# Minibinder design against a bacterial PIN family toxin

The target is a putative toxin-antitoxin system toxin component of the PIN family, from bacteria.

Target sequence: MRTLVLDTNVLVSGILSEHGPPGWIVDLVMARELATAYDSRIIAEYRDVLARTELKLSPERVNRVLFAIQDAGVLVTPLPWPVALPDADDEPFLASAKAAGAPLVTGNLRHYPTASRCGVTVLSPRQFLETLRDRPGGQRGPGAGDMR

Starting binder: SKEKKKLLKELEKLLKEFKKLNKKIKKGKDDAKKELKKVKKKMLKVLKKLAKVIEGSVVADILEDFVEMKGEDDIIYAEFMIDFSEKIIEILSN

Folding the sequences together gives this model.
């Protein structure tokens, strides 16, 4: 089972829109086919953002998503990040990805400049889904062209 | 706000046009792809303006991230664009 760190923007976009790569990733998390890695700061941010009333999300759906993240997920305790980021609030996502040995999946790669990634693989939602298609044992057949 | 409502009306108009073009592409009318990309760019500009008008909200942050998200397959990302735009209109209209 693949492990990833989800940037909040991917989680929220995937909940808001069932079509497209963020939505497909959230579906896999809900099905327990992907494991999320997170620290205490990340899960608190998910809870805070998803509870915002202007998003008009049902409390039942938010609770189901947060439960799925924690039920199949990996809680990590990362080390402090050694390089400054454009937004210091993004540090938990890189640090947790490093601690878990997992890619960080984000809708905005500009938040994570290449020089600040310190060996963490940072992917767009589409790029991440392509890695699932290309993995030995994770691919069910030669239908790989449809996800490009 | 009046500027928000103006931008939402513009987004609704562009979304209708985008849906028509997407239907043509699904029917094999590949020559509609250039116009779809033009309408997509206009929609992204409207979404960016909306983010500025509602700056400071969680919805503004979501809009900014969506505008920066890359999509290379216009058919796959066309459904994403439609679905996201409909949700944003729903959220911001009330």
């Amino acid at each position: 089972m693949r492990t990833l760190v989800l940037d909040t923007n991917v989680l929220v976009s995937g909940i808001l829109s069932e079509h497209g790569p963020p939505g497909w990733i959230v579906d896999l998390v809900m099905a327990r086919e992907l494991a999320t890695a997170y620290d205490s700061r990340i899960i608190a941010e998910y809870r805070d953002v998803l509870a915002r009333t202007e998003l008009k999300l049902s409390p039942e759906r938010v609770n189901r998503v947060l439960f799925a993240i924690q039920d199949a997920g990996v809680l990590v305790t990362p080390l402090p990040w050694p390089v400054a980021l454009p937004d210091a609030d993004d540090e938990p996502f890189l640090a947790s990805a490093k601690a878990a040995g997992a890619p960080l999946v984000t809708g905005n790669l500009r938040h994570y400049p290449t020089a600040s990634r310190c060996g963490v693989t940072v992917l767009s939602p589409r790029q991440f889904l392509e890695t699932l298609r290309d993995r030995p044992g994770g691919q069910r057949g030669p239908g790989a062209g449809d996800m490009r | 706000s009046k500027e928000k409502k103006k931008l939402l009306k513009e987004l609704e108009k562009l979304l209708k046009e985008f849906k028509k073009l997407n239907k043509k592409i699904k029917k094999g009318k590949d020559d509609a792809k250039k116009e779809l990309k033009k309408v997509k760019k206009k929609m992204l500009k409207v979404l960016k303006k909306l983010a500025k008008v509602i700056e400071g909200s969680v919805v503004a942050d979501i809009l900014e991230d969506f505008v920066e998200m890359k999509g290379e397959d216009d058919i796959i990302y066309a459904e994403f664009m439609i679905d996201f735009s409909e949700k944003i209109i729903e959220i911001l209209s009330n």

All structures and outcomes here come from computation, with no measured affinities behind them.

## M69I

Binder residue M69, in helix 3, rests against target G107 in the starting design, which is the first incumbent. What M69I produces is weaker predicted binding, and the variant is set aside.

I69 makes no consistent contact with the target, and binder D83 also stops packing against target H19. Isoleucine is shorter than methionine and branches next to the backbone, so it probably cannot reach the surface around G107.

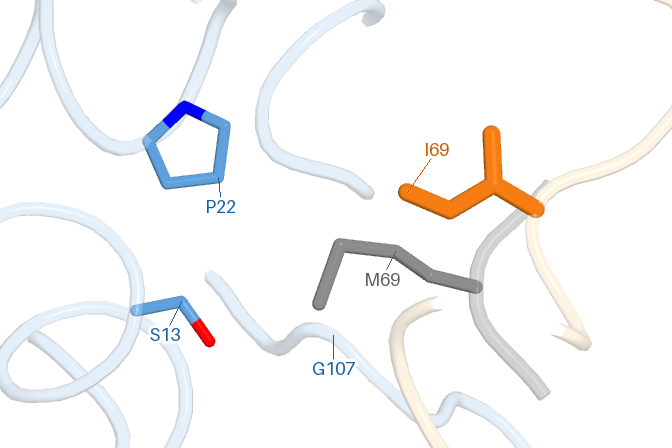
M69I near target S13, P22 and G107, with the old side chain in gray, the new one in orange and target residues in blue. Here and below, any dashes link polar atoms that lie close in one sampled model; the text counts only contacts that most of the models share.

## I91H

Binder I91, near the end of helix 4, lies against target L16 and L55, and its backbone hydrogen bonds to target K56. The I91H variant's predicted affinity is far lower than the incumbent's, so isoleucine stays.

H91 keeps the K56 bond and the L55 contact, and adds a hydrogen bond to the L55 backbone, but it loses L16. The two leucines form a hydrophobic patch, and the extra bond seems to be poor compensation for covering it less well with a polar ring.

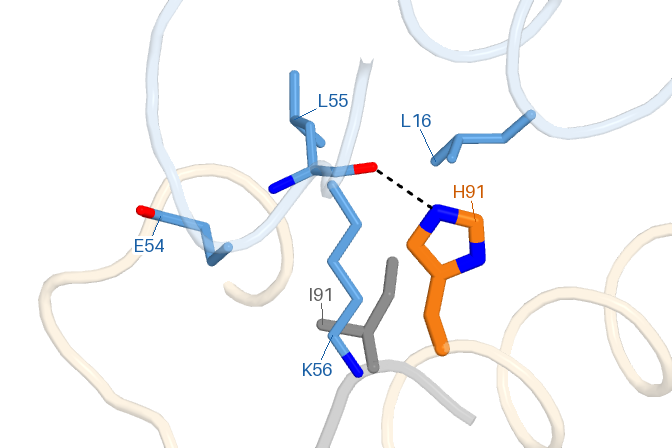
I91H beside target L16, E54, L55 and K56.

## E68N and E90A

In helix 3, binder E68 contacts target N108 and forms a salt bridge with target R110. In helix 4, binder E90 hydrogen bonds to target K56 through its backbone. For the binder carrying E68N and E90A, the modelled association is on par with the incumbent's, and neither substitution is kept.

N68 replaces the salt bridge with a hydrogen bond to R110, while A90 retains the backbone bond, which needs no particular side chain. Elsewhere, binder Y77 gains contact with target W24, and binder K87 bonds to the backbone of target L16. Binder M69 loses target G107, and binder E72 loses its salt bridge to target R126. These gains and losses may cancel, though the substitutions cannot be judged separately.

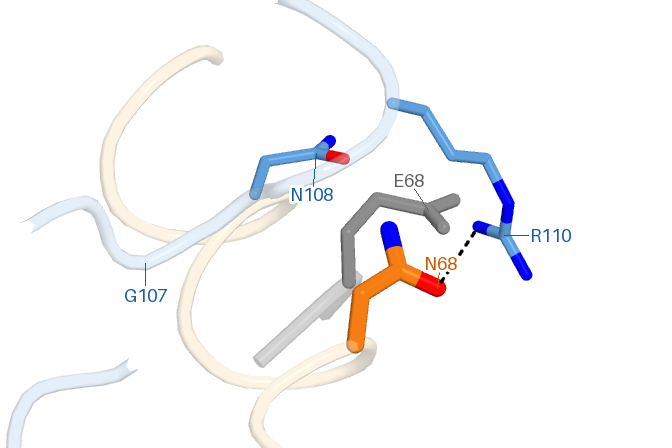
E68N with target G107, N108 and R110.

## D65L

Binder D65, in helix 3, sits against target N9 and hydrogen bonds to it. The predicted effect of D65L on binding is detrimental, and the incumbent stands.

L65 touches target N9, V10 and G107, but its side chain cannot hydrogen bond. A bulky hydrocarbon is probably a poor match for this largely polar spot, even though it reaches more of the surface.

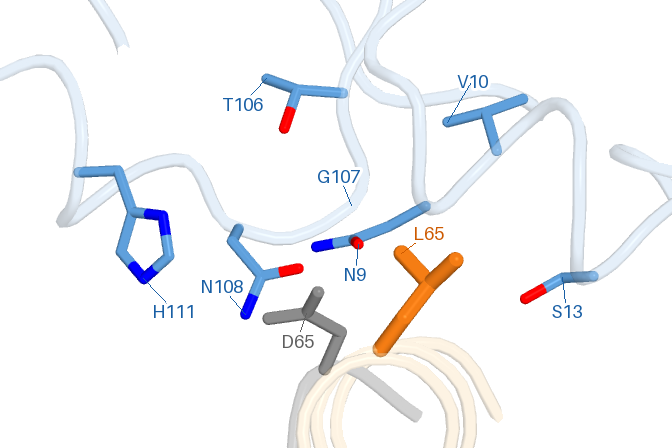
D65L among target N9, V10, G107 and neighboring residues.

## I62M

Binder I62, in helix 3, makes hydrophobic contact with target V12 and L16. I62M yields weaker binding in the model and is not carried forward.

M62 touches the same residues, but binder D65 loses its hydrogen bond to target N9, and binder D83 no longer nestles against target S17. The longer side chain may need more room than the site offers, nudging the neighboring contacts out of place.

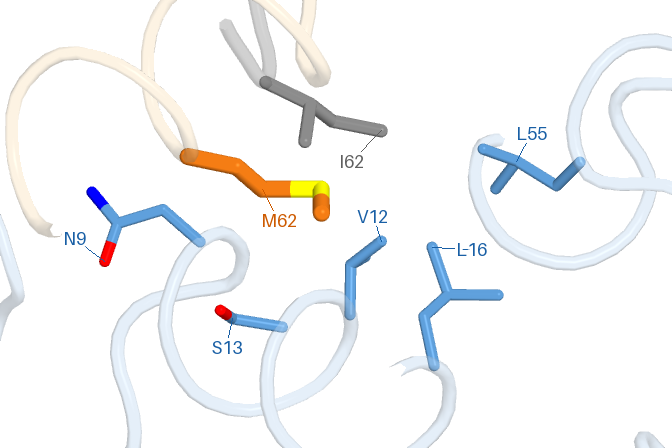
I62M facing target V12, L16 and the residues around them.

## D65S

This variant returns to binder D65, the hydrogen bond partner of target N9. With D65S, the computed affinity appears about the same as the incumbent's, so aspartate remains.

S65 lies against target N9 and G107 without the hydrogen bond. Binder V59 loses contact with target E54, and binder E68 with target N108. Since serine is tolerated, the missing bond alone is unlikely to explain the leucine result. A small, polar side chain seems to matter more here.

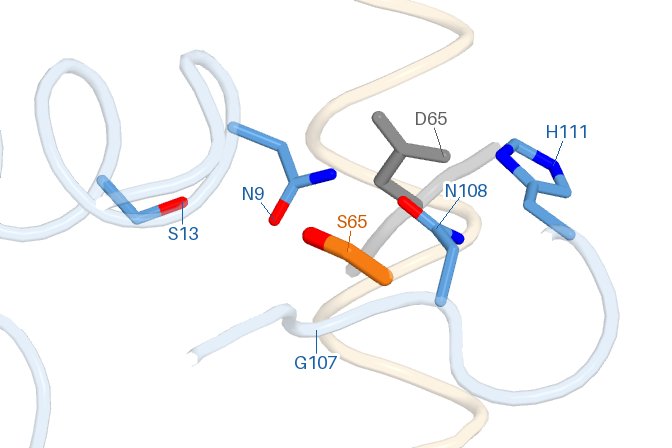
D65S close to target N9, G107 and N108.

## I62V

Binder I62, which contacts target V12 and L16, is shortened by one carbon in I62V. The modelled association is favored over the incumbent's, and this variant becomes the new incumbent.

V62 keeps V12, gives up L16 and picks up target N9 and S13. Together with the methionine result, this suggests a tight site, where a compact hydrophobic side chain lets helix 3 settle more comfortably against the target.

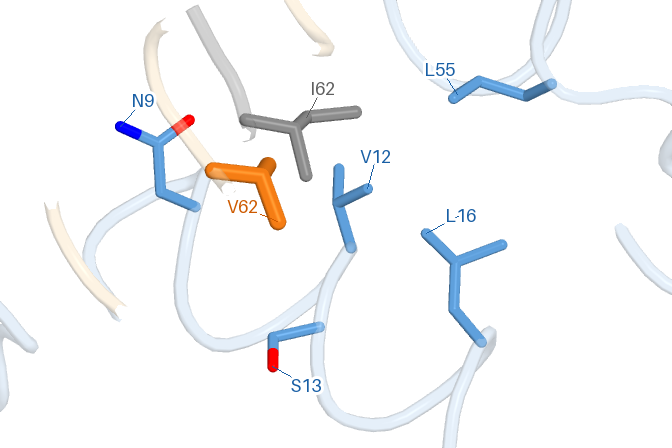
I62V with target N9, V12, S13 and L16.

## F80I

In the incumbent, binder F80 in helix 4 spreads across target S17, H19, G20, P21 and P22. The predicted effect of F80I is strongly detrimental, and phenylalanine is retained.

I80 reaches only G20. Binder V62 also loses target N9, and binder E79 loses target H19. Glycine and prolines offer exposed backbone and ring surfaces that suit a flat aromatic group. Isoleucine is also hydrophobic, but apparently lacks the breadth to cover them.

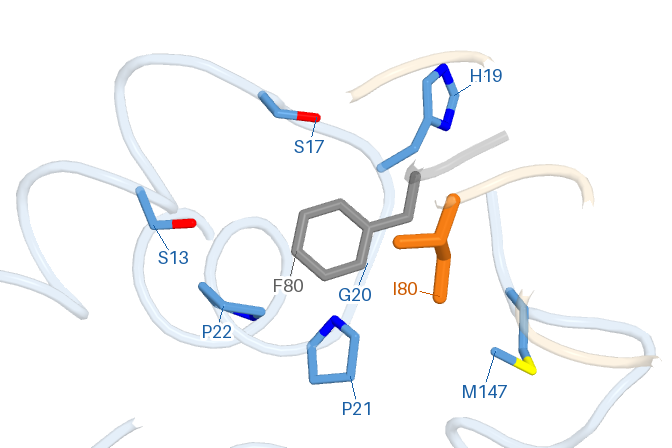
F80I over target S17, H19, G20, P21 and P22.

## I76D and I91V

Binder I76 lies in the loop before helix 4 and has no stable target contact, while binder I91 contacts target L16 and L55. Together, I76D and I91V produce weaker predicted binding, and both are dropped.

D76 only grazes target P142. V91 has a backbone hydrogen bond to target K56 but loses both leucines, and binder D65 loses its bond to target N9. Valine may be too short for the leucine patch, although the new charge at position 76 could also contribute.

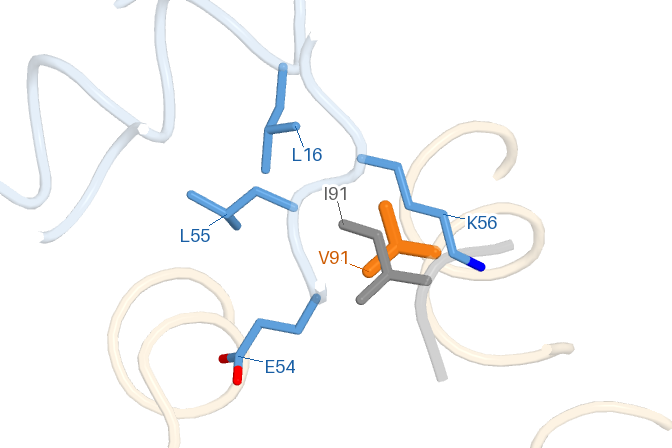
I91V near target L16, L55 and K56.

## I91L

I91L changes the branching of the binder side chain that meets target L16 and L55, while preserving its size. The variant's predicted affinity is higher than the incumbent's, so it takes over, carrying both I62V and I91L.

L91 holds both leucines, and also leans against target K56 and hydrogen bonds to it through the backbone. Branching farther from the main chain likely puts the hydrophobic bulk where this patch can use it. That fits the histidine and valine variants, both of which lose L16.

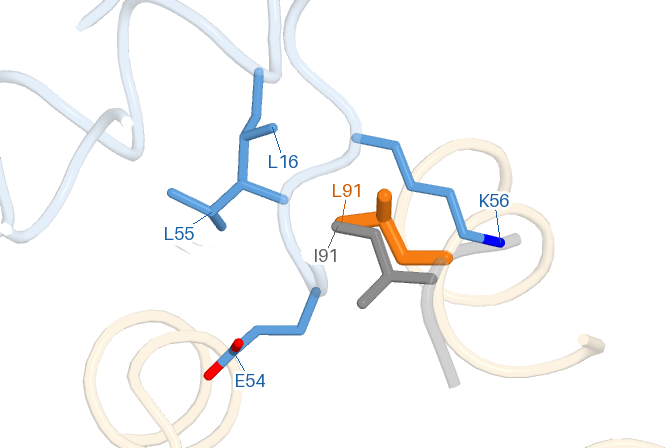
I91L alongside target L16, L55 and K56.

## D61N and K70E

Both binder positions lie in helix 3, where D61 just brushes target N9 and K70 has no regular target contact. For the binder carrying D61N and K70E, the computed association is favored over the incumbent's, and both substitutions are carried forward.

N61 still only brushes N9, and E70 stays clear of the target. The new interaction is elsewhere: binder loop residue D73 now rests against target R126 and forms a salt bridge with it. The altered charges may shift the loop or its electrostatic surroundings, but neither substitution is tested alone, so the credit belongs to the pair.

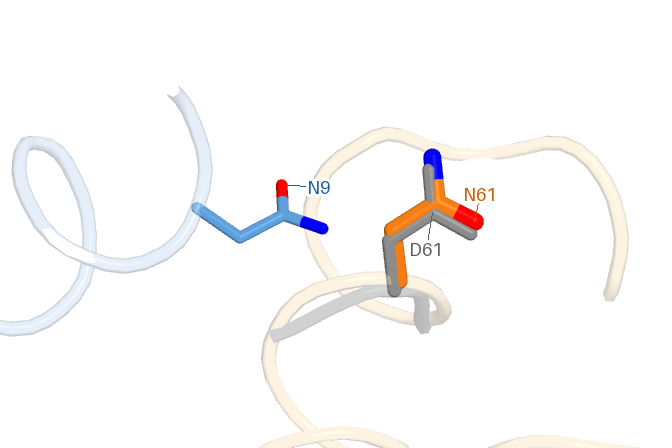
D61N next to target N9.

## M69E

In the current incumbent, binder M69 contacts target P22, G107 and P125. M69E leaves predicted binding essentially unaltered, and methionine stays.

E69 makes only glancing contact with target G107, S124, P125 and R126, while the backbone of binder I75 gains a hydrogen bond to R126. That bond, or the negative charge near the arginine, may offset the lost packing. Glutamate also shares methionine's unbranched stem, which isoleucine lacks, although isoleucine is tested in an earlier incumbent.

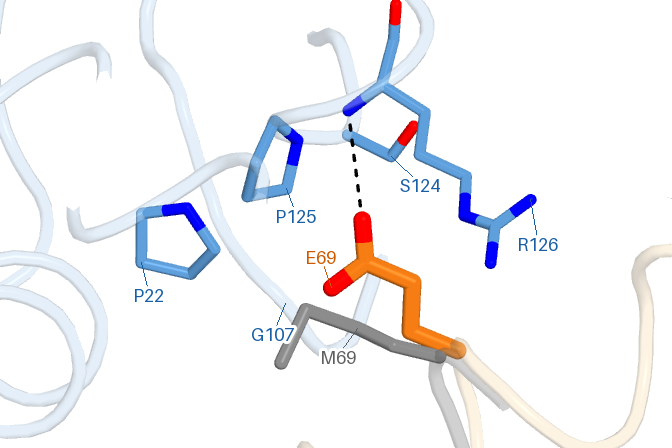
M69E amid target P22, G107, S124, P125 and R126.

## V59I

Binder V59, early in helix 3, touches target E54. Seemingly, the V59I variant has about the same modelled affinity as the incumbent, and it is not adopted.

I59 keeps that contact and adds a hydrogen bond to E54 through its backbone. The extra carbon finds no new partner, which may be why it brings no clear benefit.

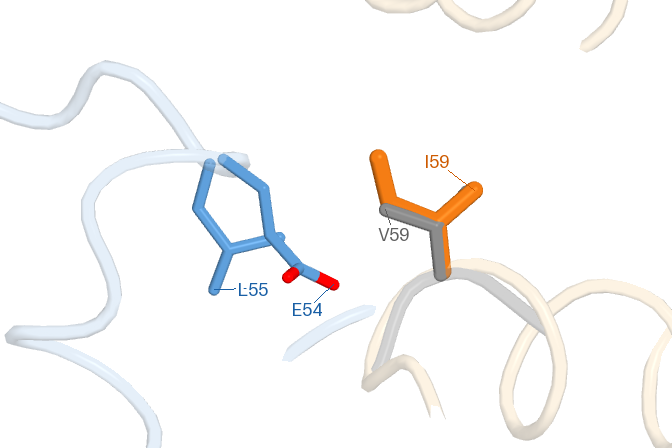
V59I by target E54 and L55.

## L47F

Binder L47 belongs to helix 2 and has no lasting contact with the target. With L47F, the predicted association is on par with the incumbent's, so leucine is kept.

F47 does not engage the target either. The larger ring is apparently accommodated without consequence for the interface.

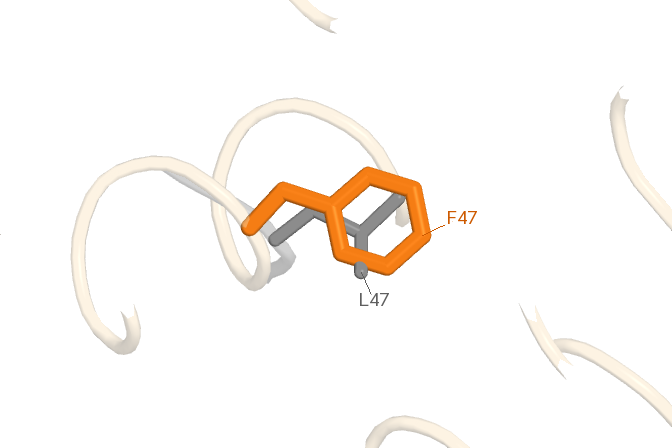
L47F, with no target residue near enough to be drawn.

## F84L

Binder F84, in helix 4, only skims target S13 and S17. The computed effect of F84L on binding is neutral, and the incumbent is unchanged.

L84 skims S17 alone. Binder V58 gains contact with target V12, and the backbone of binder V59 bonds to target E54. Unlike F80, this phenylalanine covers little of the target, so its ring seems dispensable.

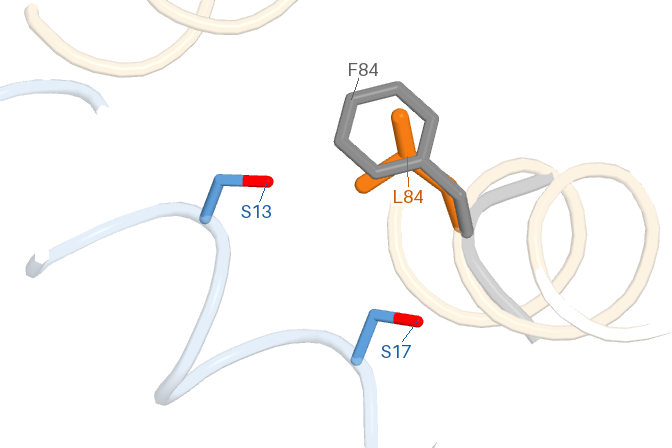
F84L near target S13 and S17.

## The final design

The best design overall carries D61N, I62V, K70E and I91L. It is predicted to bind far better than the starting design, and its interface is modelled with confidence.

Final binder: SKEKKKLLKELEKLLKEFKKLNKKIKKGKDDAKKELKKVKKKMLKVLKKLAKVIEGSVVANVLEDFVEMEGEDDIIYAEFMIDFSEKIIELLSN

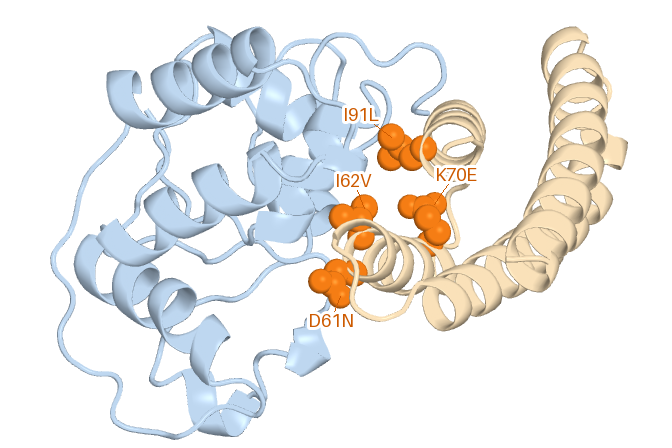
The final complex, with the target in pale blue, the binder in pale orange and the side chains that differ from the start as orange spheres.

## What the predictions favor against this target

Binder helices 3 and 4 and the loop between them carry the interface. The predictions favor hydrophobic side chains matched in shape to each site: a broad aromatic at binder position 80 over target S17 and H19 through P22, leucine at 91 against target L16, L55 and K56, and a compact valine at 62 against target V12 and S13.

Binder position 65 favors a small polar residue beside target N9. Position 69 accepts methionine or glutamate, both long and unbranched near the backbone. The favored design also has N61 and E70 together, and salt bridges from binder E68 to target R110 and from binder D73 to target R126, though the E68 bridge appears replaceable. The substitutions tried at binder positions 47, 59 and 84 make little predicted difference.

The predictions argue most strongly against isoleucine at binder position 80 and histidine at 91. They also disfavor methionine at 62, leucine at 65, isoleucine at 69, and I76D combined with I91V. An added hydrogen bond or a wider footprint does not by itself improve predicted binding: the side chain has to suit the shape and polarity of the surface it covers.